# Editing a minibinder against a bacterial DUF952 protein

A tyrosine on a loop marks the binding site of this target, a bacterial DUF952 domain-containing protein. Around it lie a phenylalanine, a pair of isoleucines and a short helix carrying lysines. The binder was a 64-residue helical miniprotein.

Target sequence: MILHITTHKEWEKAQAEGAYMAPSLKKEGFIHCSTSEQAIDTANHIFKGQHGLAILCIDETRLTSKLIYEKPISVGQHKPSNDKLFPHIYGAINLAAVIKVVDFPANEEGFFVLPQEIIL

Starting binder sequence: DEEEAEDAQVDPEILIQAARNNVEANGGRIEPGSVQGRFVRRIYRRYPGAFADDPEMLAFLRRQ

Here is the predicted structure of the unmutated complex.
């Protein structure tokens, strides 16, 4: 299971359109995802203080688009860390692959913690 | 142009590989004018020499 942090608005749009598309698909050619171990650092670095967030819990075996674990930064010429690969989805996320949608509120300080619903 | 500014901030090797992955992952069946098709063409225009030896990429570009 992999995670994608988005907004409730983007998820509602995806349900209306029949597939989920993130802005990164246009800009970078893939959708950024994370493991549960990666998600909180990503959230607090990128989404700090934002509201209306949700986590899409994705079953990798149901994806119709290609999933590749790769480095988030360009280190092909550098010594890449083999212990830190991120899941990237090369295309839209089919709705059937989204097995759970979890509300993701920041705490009073604007920080995030992993929802208990995901830890299971 | 926002897209060009964002491309300049990303290592070219990442974008080049992402374009290759998009073409490979879909077997060259990316629709012209799709989000993925526009991305692949933009990266080709930015770094055309990177694909000189990539027959799948060149075949994709000729279809459109």
């Amino acid at each position: 299971m992999i995670l994608h942090i988005t907004t409730h608005k983007e998820w509602e749009k995806a349900q209306a359109e029949g597939a989920y598309m993130a802005p990164s698909l246009k800009k970078e050619g893939f959708i950024h995802c994370s493991t549960s171990e990666q998600a909180i650092d990503t959230a607090n670095h990128i989404f700090k203080g934002q509201h209306g967030l949700a986590i899409l819990c994705i079953d990798e075996t149901r994806l119709t688009s290609k999933l590749i674990y790769e480095k988030p930064i360009s280190v092909g010429q550098h010594k890449p860390s083999n212990d830190k690969l991120f899941p990237h989805i090369y295309g839209a996320i089919n709705l059937a692959a989204v097995i759970k949608v979890v509300d993701f509120p920041a705490n009073e300080e604007g920080f995030f913690v992993l929802p208990q619903e995901i830890i299971l | 142009d926002e897209e060009e500014a964002e491309d300049a901030q990303v290592d070219p090797e990442i974008l080049i590989q992402a374009a290759r992955n998009n073409v490979e992952a879909n077997g060259g069946r990316i629709e012209p004018g799709s989000v993925q098709g526009r991305f692949v063409r933009r990266i080709y225009r930015r770094y055309p020499g990177a694909f000189a030896d990539d027959p799948e990429m060149l075949a994709f570009l000729r279809r459109q």

Every structure and binding effect below is a computed best guess, and none was measured.

In the starting model, binder helix 2 lay across target I73, F30, I68, Y90 and K66. Helix 3 set binder V35, F39 and R42 against the target stretch from L25 to G29, and E6 on helix 1 formed a salt bridge with target K27. Each candidate was built on the best design so far, the incumbent, and compared with it.

## Candidate 1: Q17R

Q17R likely made the binder tighter than the starting design in the prediction. On helix 2, Q17 had held no lasting contact. Arginine packed against target E70 and I73, formed a salt bridge with E70 and hydrogen-bonded to the K71 backbone. Its long stem and charged tip plausibly suited a patch where a hydrophobic residue adjoins an acidic one. This candidate became the incumbent.

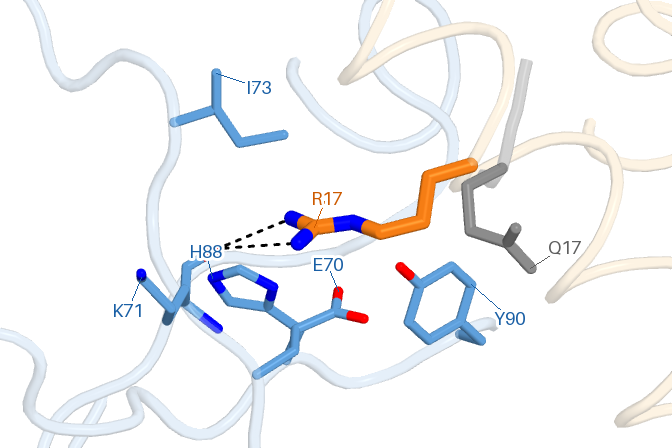
Q17R beside target E70, K71 and I73, with the old side chain in gray, the new one in orange and target residues in blue. The close-ups each come from a single predicted structure, whose polar contacts are dashed; the text follows the consensus of the predictions, so the two can differ.

## Candidate 2: E6R and R17K

The E6R and R17K changes seemed to hurt predicted binding badly. No reliable pose emerged, so the new contacts were unknown. Binder E6, which by now only grazed target K27, had become a positive charge near that lysine. Lysine at 17 kept the charge but lacked arginine's reach and forked hydrogen-bonding tip. Either edit could have been responsible, and both were dropped.

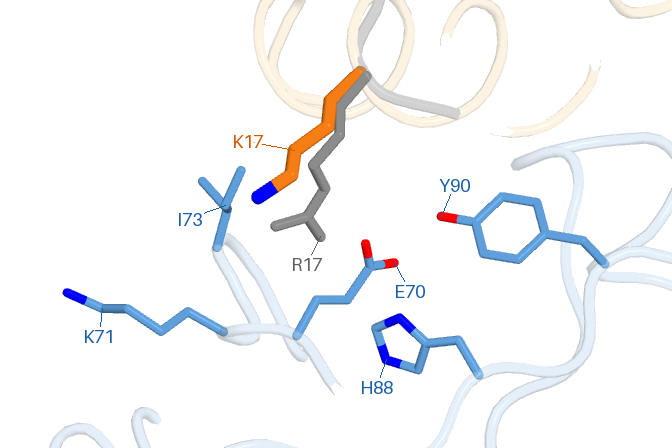
R17K near target E70, K71 and I73, with the variant laid onto the earlier design's pose.

## Candidate 3: E3Y and A18P

E3Y with A18P seemed to enhance predicted affinity. On helix 1, E3 had made no stable contact, whereas tyrosine packed against target K26 and K27, as an aromatic ring can along lysine's hydrocarbon stem. On helix 2, proline rested on target F30 just as alanine had. The tyrosine offered the more visible explanation, but the edits were never separated. Both joined Q17R in the incumbent.

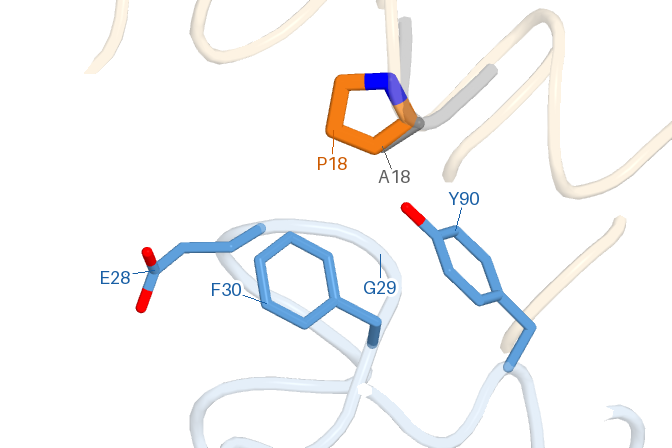
A18P beside target G29, F30 and Y90.

## Candidate 4: R17I and F39Y

In terms of modelled binding, R17I with F39Y was a long step backward from the incumbent. Isoleucine only brushed target I73 and gave up the arginine's bonds to E70 and K71. Tyrosine kept F39's packing on target K27, E28 and G29 and added a hydrogen bond to the E28 backbone. The binder shifted, gaining contacts around target I73 to V75 while its Y3 left K26 and K27. The added bond apparently could not offset the losses, and neither edit was kept.

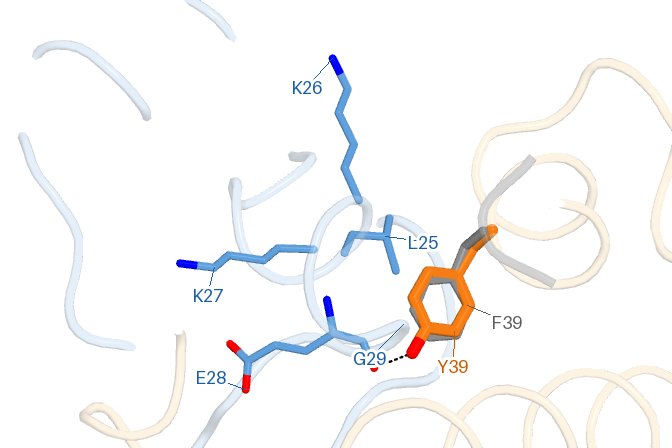
F39Y beside target K27, E28 and G29.

## Candidate 5: Y3M and F39M

Y3M with F39M was flagged for a possible large loss of predicted affinity. The binder found no convincing placement. Its Y3 and F39 had both rested on the target stretch around K27, and flexible methionines may have been poor substitutes for flat rings there. The incumbent stood.

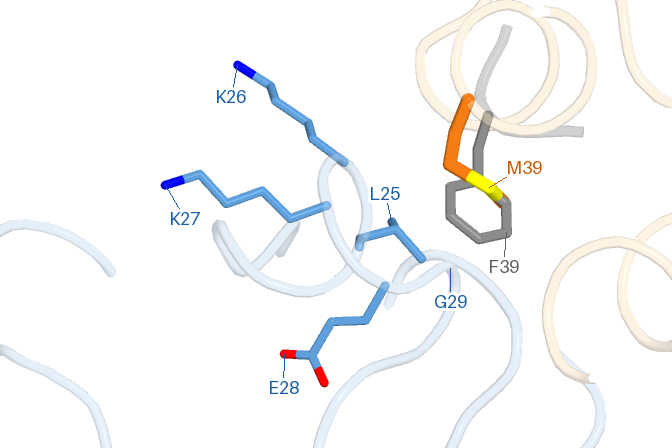
F39M beside target K27, E28 and G29.

## Candidate 6: R17K, A25I and F39Y

R17K, A25I and F39Y likely made the binder far looser than the incumbent in the model. K17 still touched target I73 but held neither E70 nor K71, suggesting that positive charge alone was insufficient. On helix 2, I25 extended alanine's contact with target K66 to I68 and Y90, and Y39 again bonded to the E28 backbone. The pose moved and binder Y3 lost its packing, as in the other candidate carrying F39Y. The set was discarded.

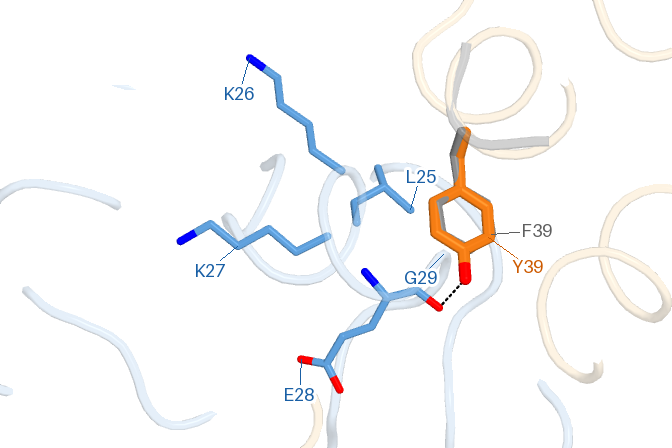
F39Y alongside target K27, E28 and G29.

## Candidate 7: L15W, P18K and N22Y

The L15W, P18K and N22Y changes seemed to hurt severely in the prediction. No dependable complex was obtained. Binder L15 had scarcely reached target K27, but P18 had sat on F30 and N22 had hydrogen-bonded to the G29 backbone. Larger side chains may have crowded this face of helix 2. None was carried forward.

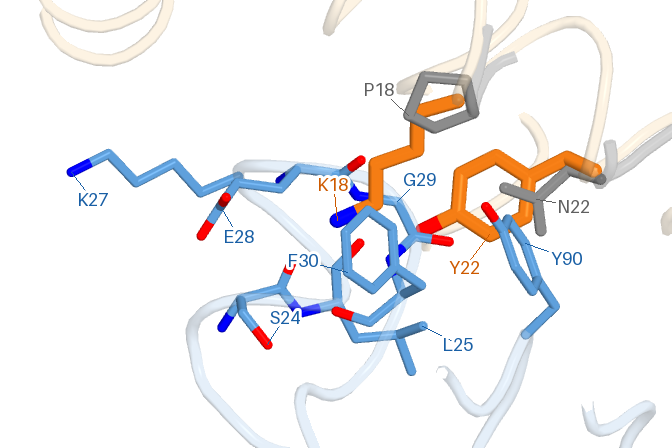
P18K and N22Y near target G29, F30 and Y90, with the variant laid onto the earlier design's pose.

## Candidate 8: I14K

I14K seemed to leave predicted affinity about intact. Lysine packed on target I73 as isoleucine had, presumably through its hydrocarbon stem. Elsewhere, binder Q36 gained contact with target G91, and R17 lost its salt bridge to E70 without an evident net cost. The incumbent was retained.

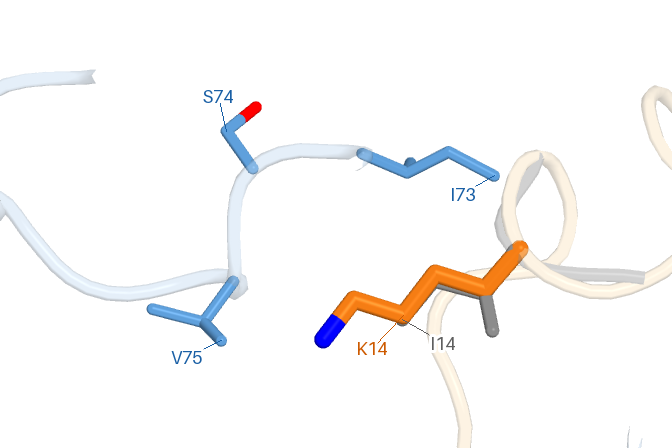
I14K beside target I73, S74 and V75.

## Candidate 9: N26K

For predicted binding, N26K was a major step backward. The model could not place the binder with confidence. N26, on helix 2, had only skimmed target Y90, so its contacts did not explain the size of the loss. A longer, charged side chain may have fitted poorly there or disturbed the binder's own helix. The edit was dropped.

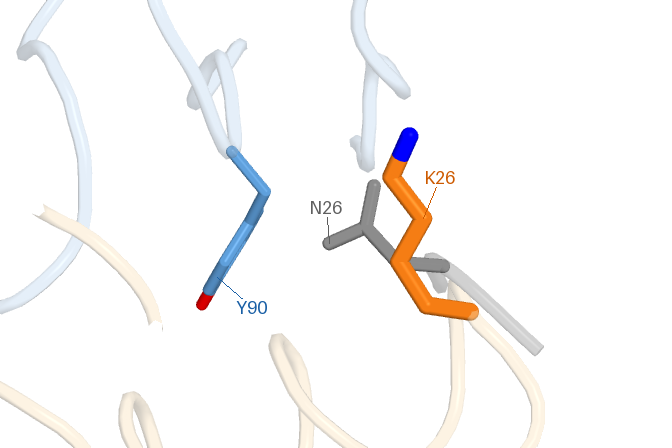
N26K near target Y90, with the variant laid onto the earlier design's pose.

## Candidate 10: E6D

E6D raised a flag for a possible loss of modelled affinity. Glutamate had lightly touched target K27, while the shorter aspartate grazed H78 in a shifted pose. Binder Y3 came off K27, and R17 lost its bonds to E70 and K71. Aspartate favors helices less than glutamate does, so a change in helix 1 may have spread across the interface. E6 stayed.

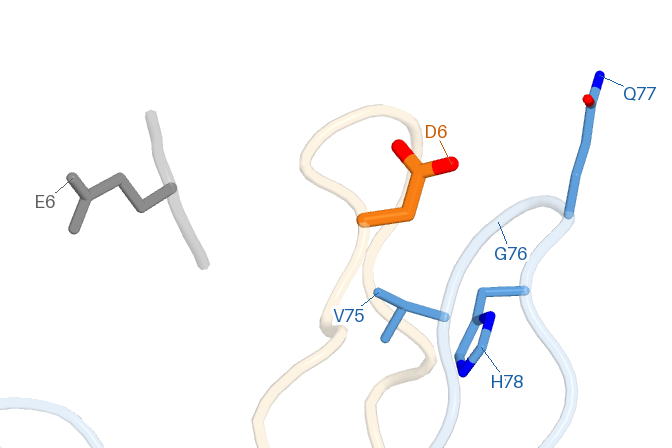
E6D near target V75, Q77 and H78, with the old binder laid onto the new pose.

## Candidate 11: I14T and A25K

I14T and A25K likely made a looser binder than the incumbent, according to the model. Threonine still packed on target I73, K25 reached I68 as well as K66, and binder P18 picked up I73. These contacts did not account for the decline. Threonine's smaller nonpolar surface, or a positive charge beside target K66, could have contributed. Neither edit was kept.

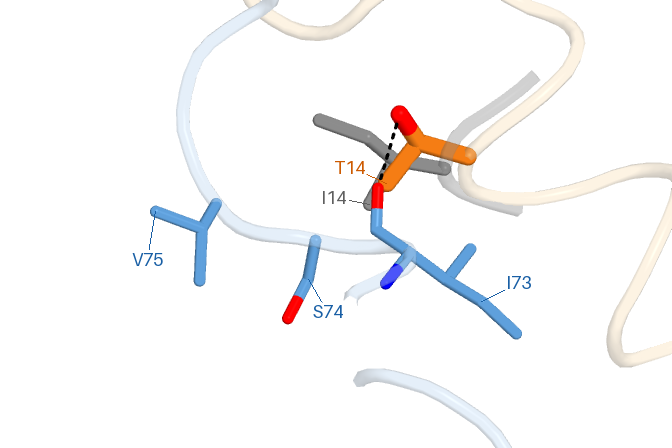
I14T beside target I73, S74 and V75.

## Candidate 12: Y3S and R42A

The Y3S and R42A changes seemed to do great harm to predicted binding. Binder Y3 had packed on target K26 and K27, and R42 had hydrogen-bonded to their backbone. Neither short replacement held any contact. New packing on target S74 and G91 evidently did not make up for the weakened grip on the lysine helix. The incumbent was unchanged.

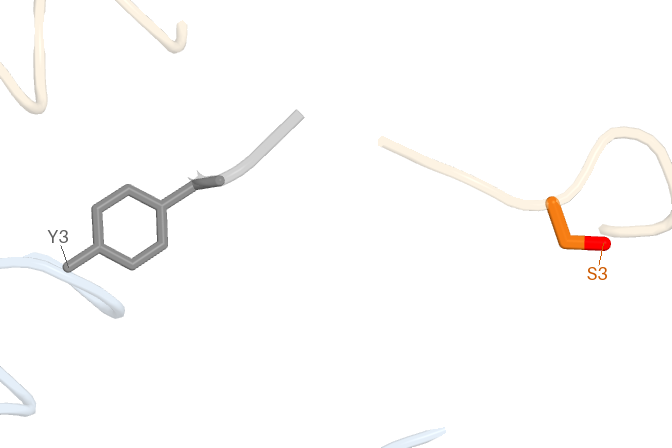
Y3S, with the old binder laid onto the new pose and no target residue close enough to be drawn.

## Candidate 13: E13T, F39V and R42H

E13T, F39V and R42H seemed to diminish predicted affinity sharply. No trustworthy pose was found. Binder E13 had been only a marginal neighbor of target I73, which cast more suspicion on the helix 3 edits. Valine offers much less surface than F39 had laid over target K27 to G29, and histidine lacks R42's reach. All were discarded.

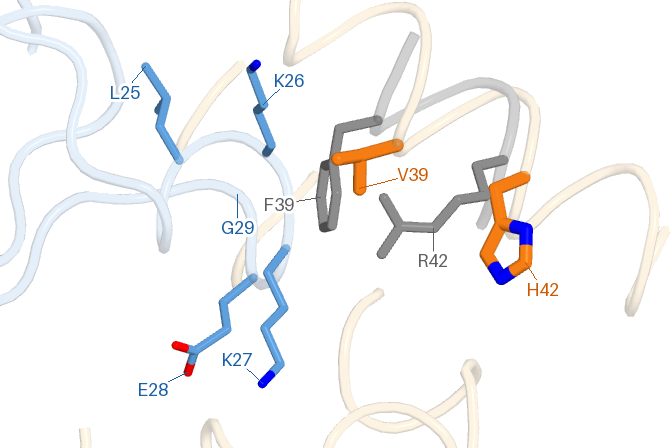
F39V and R42H near target K26, K27, E28 and G29, with the variant laid onto the earlier design's pose.

## Candidate 14: P18T and V35L

In terms of computed binding, P18T with V35L fell far behind the incumbent. Threonine kept target F30 and added Y90, while leucine on helix 3 kept L25 and K26 but lost M21. Binder R17 lost its salt bridge, its backbone bond and its packing on I73, and R38 came close to the like-charged target K26. The altered shapes may have changed how the helices seated. Both edits were dropped.

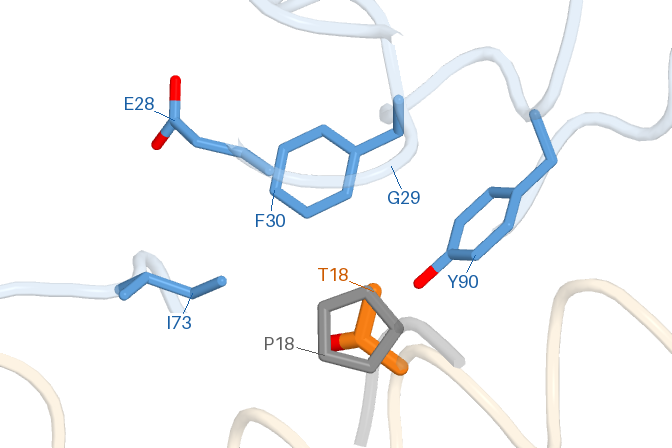
P18T beside target F30, I73 and Y90.

## Candidate 15: R17M and P18R

R17M with P18R was flagged for a possible drop in predicted affinity. Methionine made only glancing contact with target E70 and Y90. The arginine at 18 packed on F30 and Y90 but did not take over the bonds to E70 and K71, suggesting that arginine's value depended on its position. The incumbent remained.

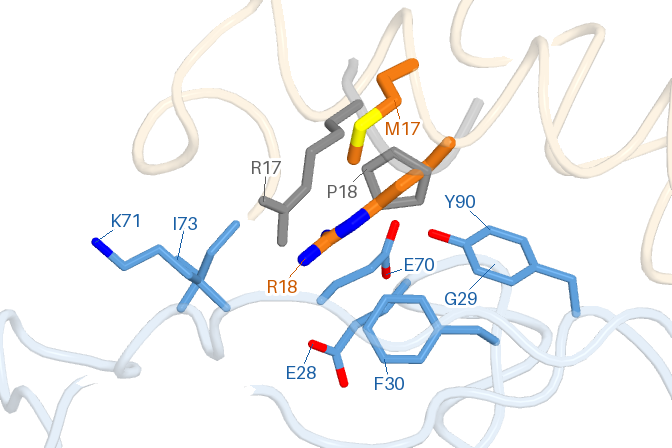
P18R and R17M beside target F30, E70, K71, I73 and Y90.

## Candidate 16: I14K, E24R and A25M

I14K, E24R and A25M likely made the binder tighter than the incumbent in the model. K14 kept the packing on target I73, and position 24 on helix 2 held no contact before or after. Methionine spread from target K66 onto I68 and Y90, while binder N21 lost I68 and Y3 lost K26.

Since I14K alone had been neutral, the methionine was a plausible source of the gain, though an indirect effect of R24 could not be excluded. Isoleucine at 25 had reached the same residues in a much poorer candidate, so those contacts were no guarantee. All three edits were kept.

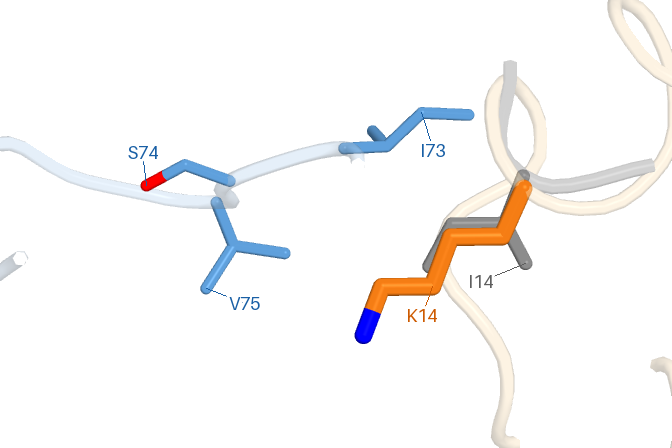
I14K alongside target I73, S74 and V75.

## The resulting design

Candidate 16 was the best overall, carrying E3Y, I14K, Q17R, A18P, E24R and A25M. Its interface was modelled with confidence, and it was predicted to bind far better than the start.

Final binder sequence: DEYEAEDAQVDPEKLIRPARNNVRMNGGRIEPGSVQGRFVRRIYRRYPGAFADDPEMLAFLRRQ

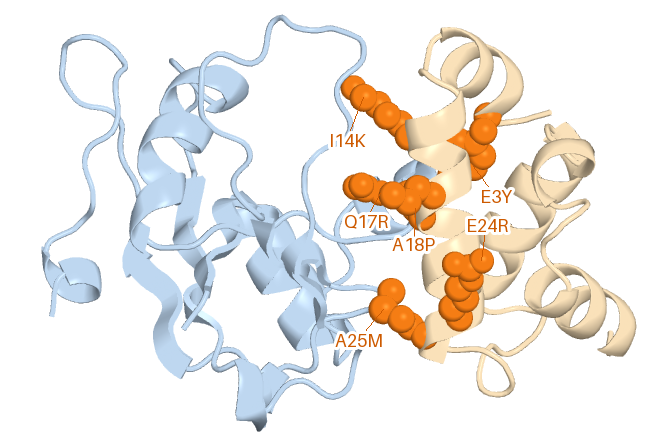
The whole final complex, with the target in pale blue, the binder in pale orange and side chains that differ from the start as orange spheres.

## What the target wants

On binder helix 2, the predictions favored arginine at 17, spanning target E70, K71 and I73. Every candidate that replaced it fared worse, although each also carried other edits. They favored a compact residue at 18 against target F30, and asparagines at 21, 22 and 26 for hydrogen bonds to target E70, G29 and Y90. Methionine at 25 suited the patch formed by target K66, I68 and Y90, while position 14 accepted isoleucine or lysine against I73.

Around the target's lysine helix, the models favored aromatic packing from binder Y3 and F39, valine at 35 against target M21, L25 and K26, and arginine at 42 for bonds to the K26 and K27 backbone.

The clearest edits to avoid were N26K and E6D, each predicted to weaken binding on its own. Combined edits also argued, less directly, against bulk at 18 and 22, shorter side chains at 3 and 42, and replacing F39. Above all, the predictions disfavored extra local contacts that came at the expense of the hold on target E70 and K71 or on the lysine helix.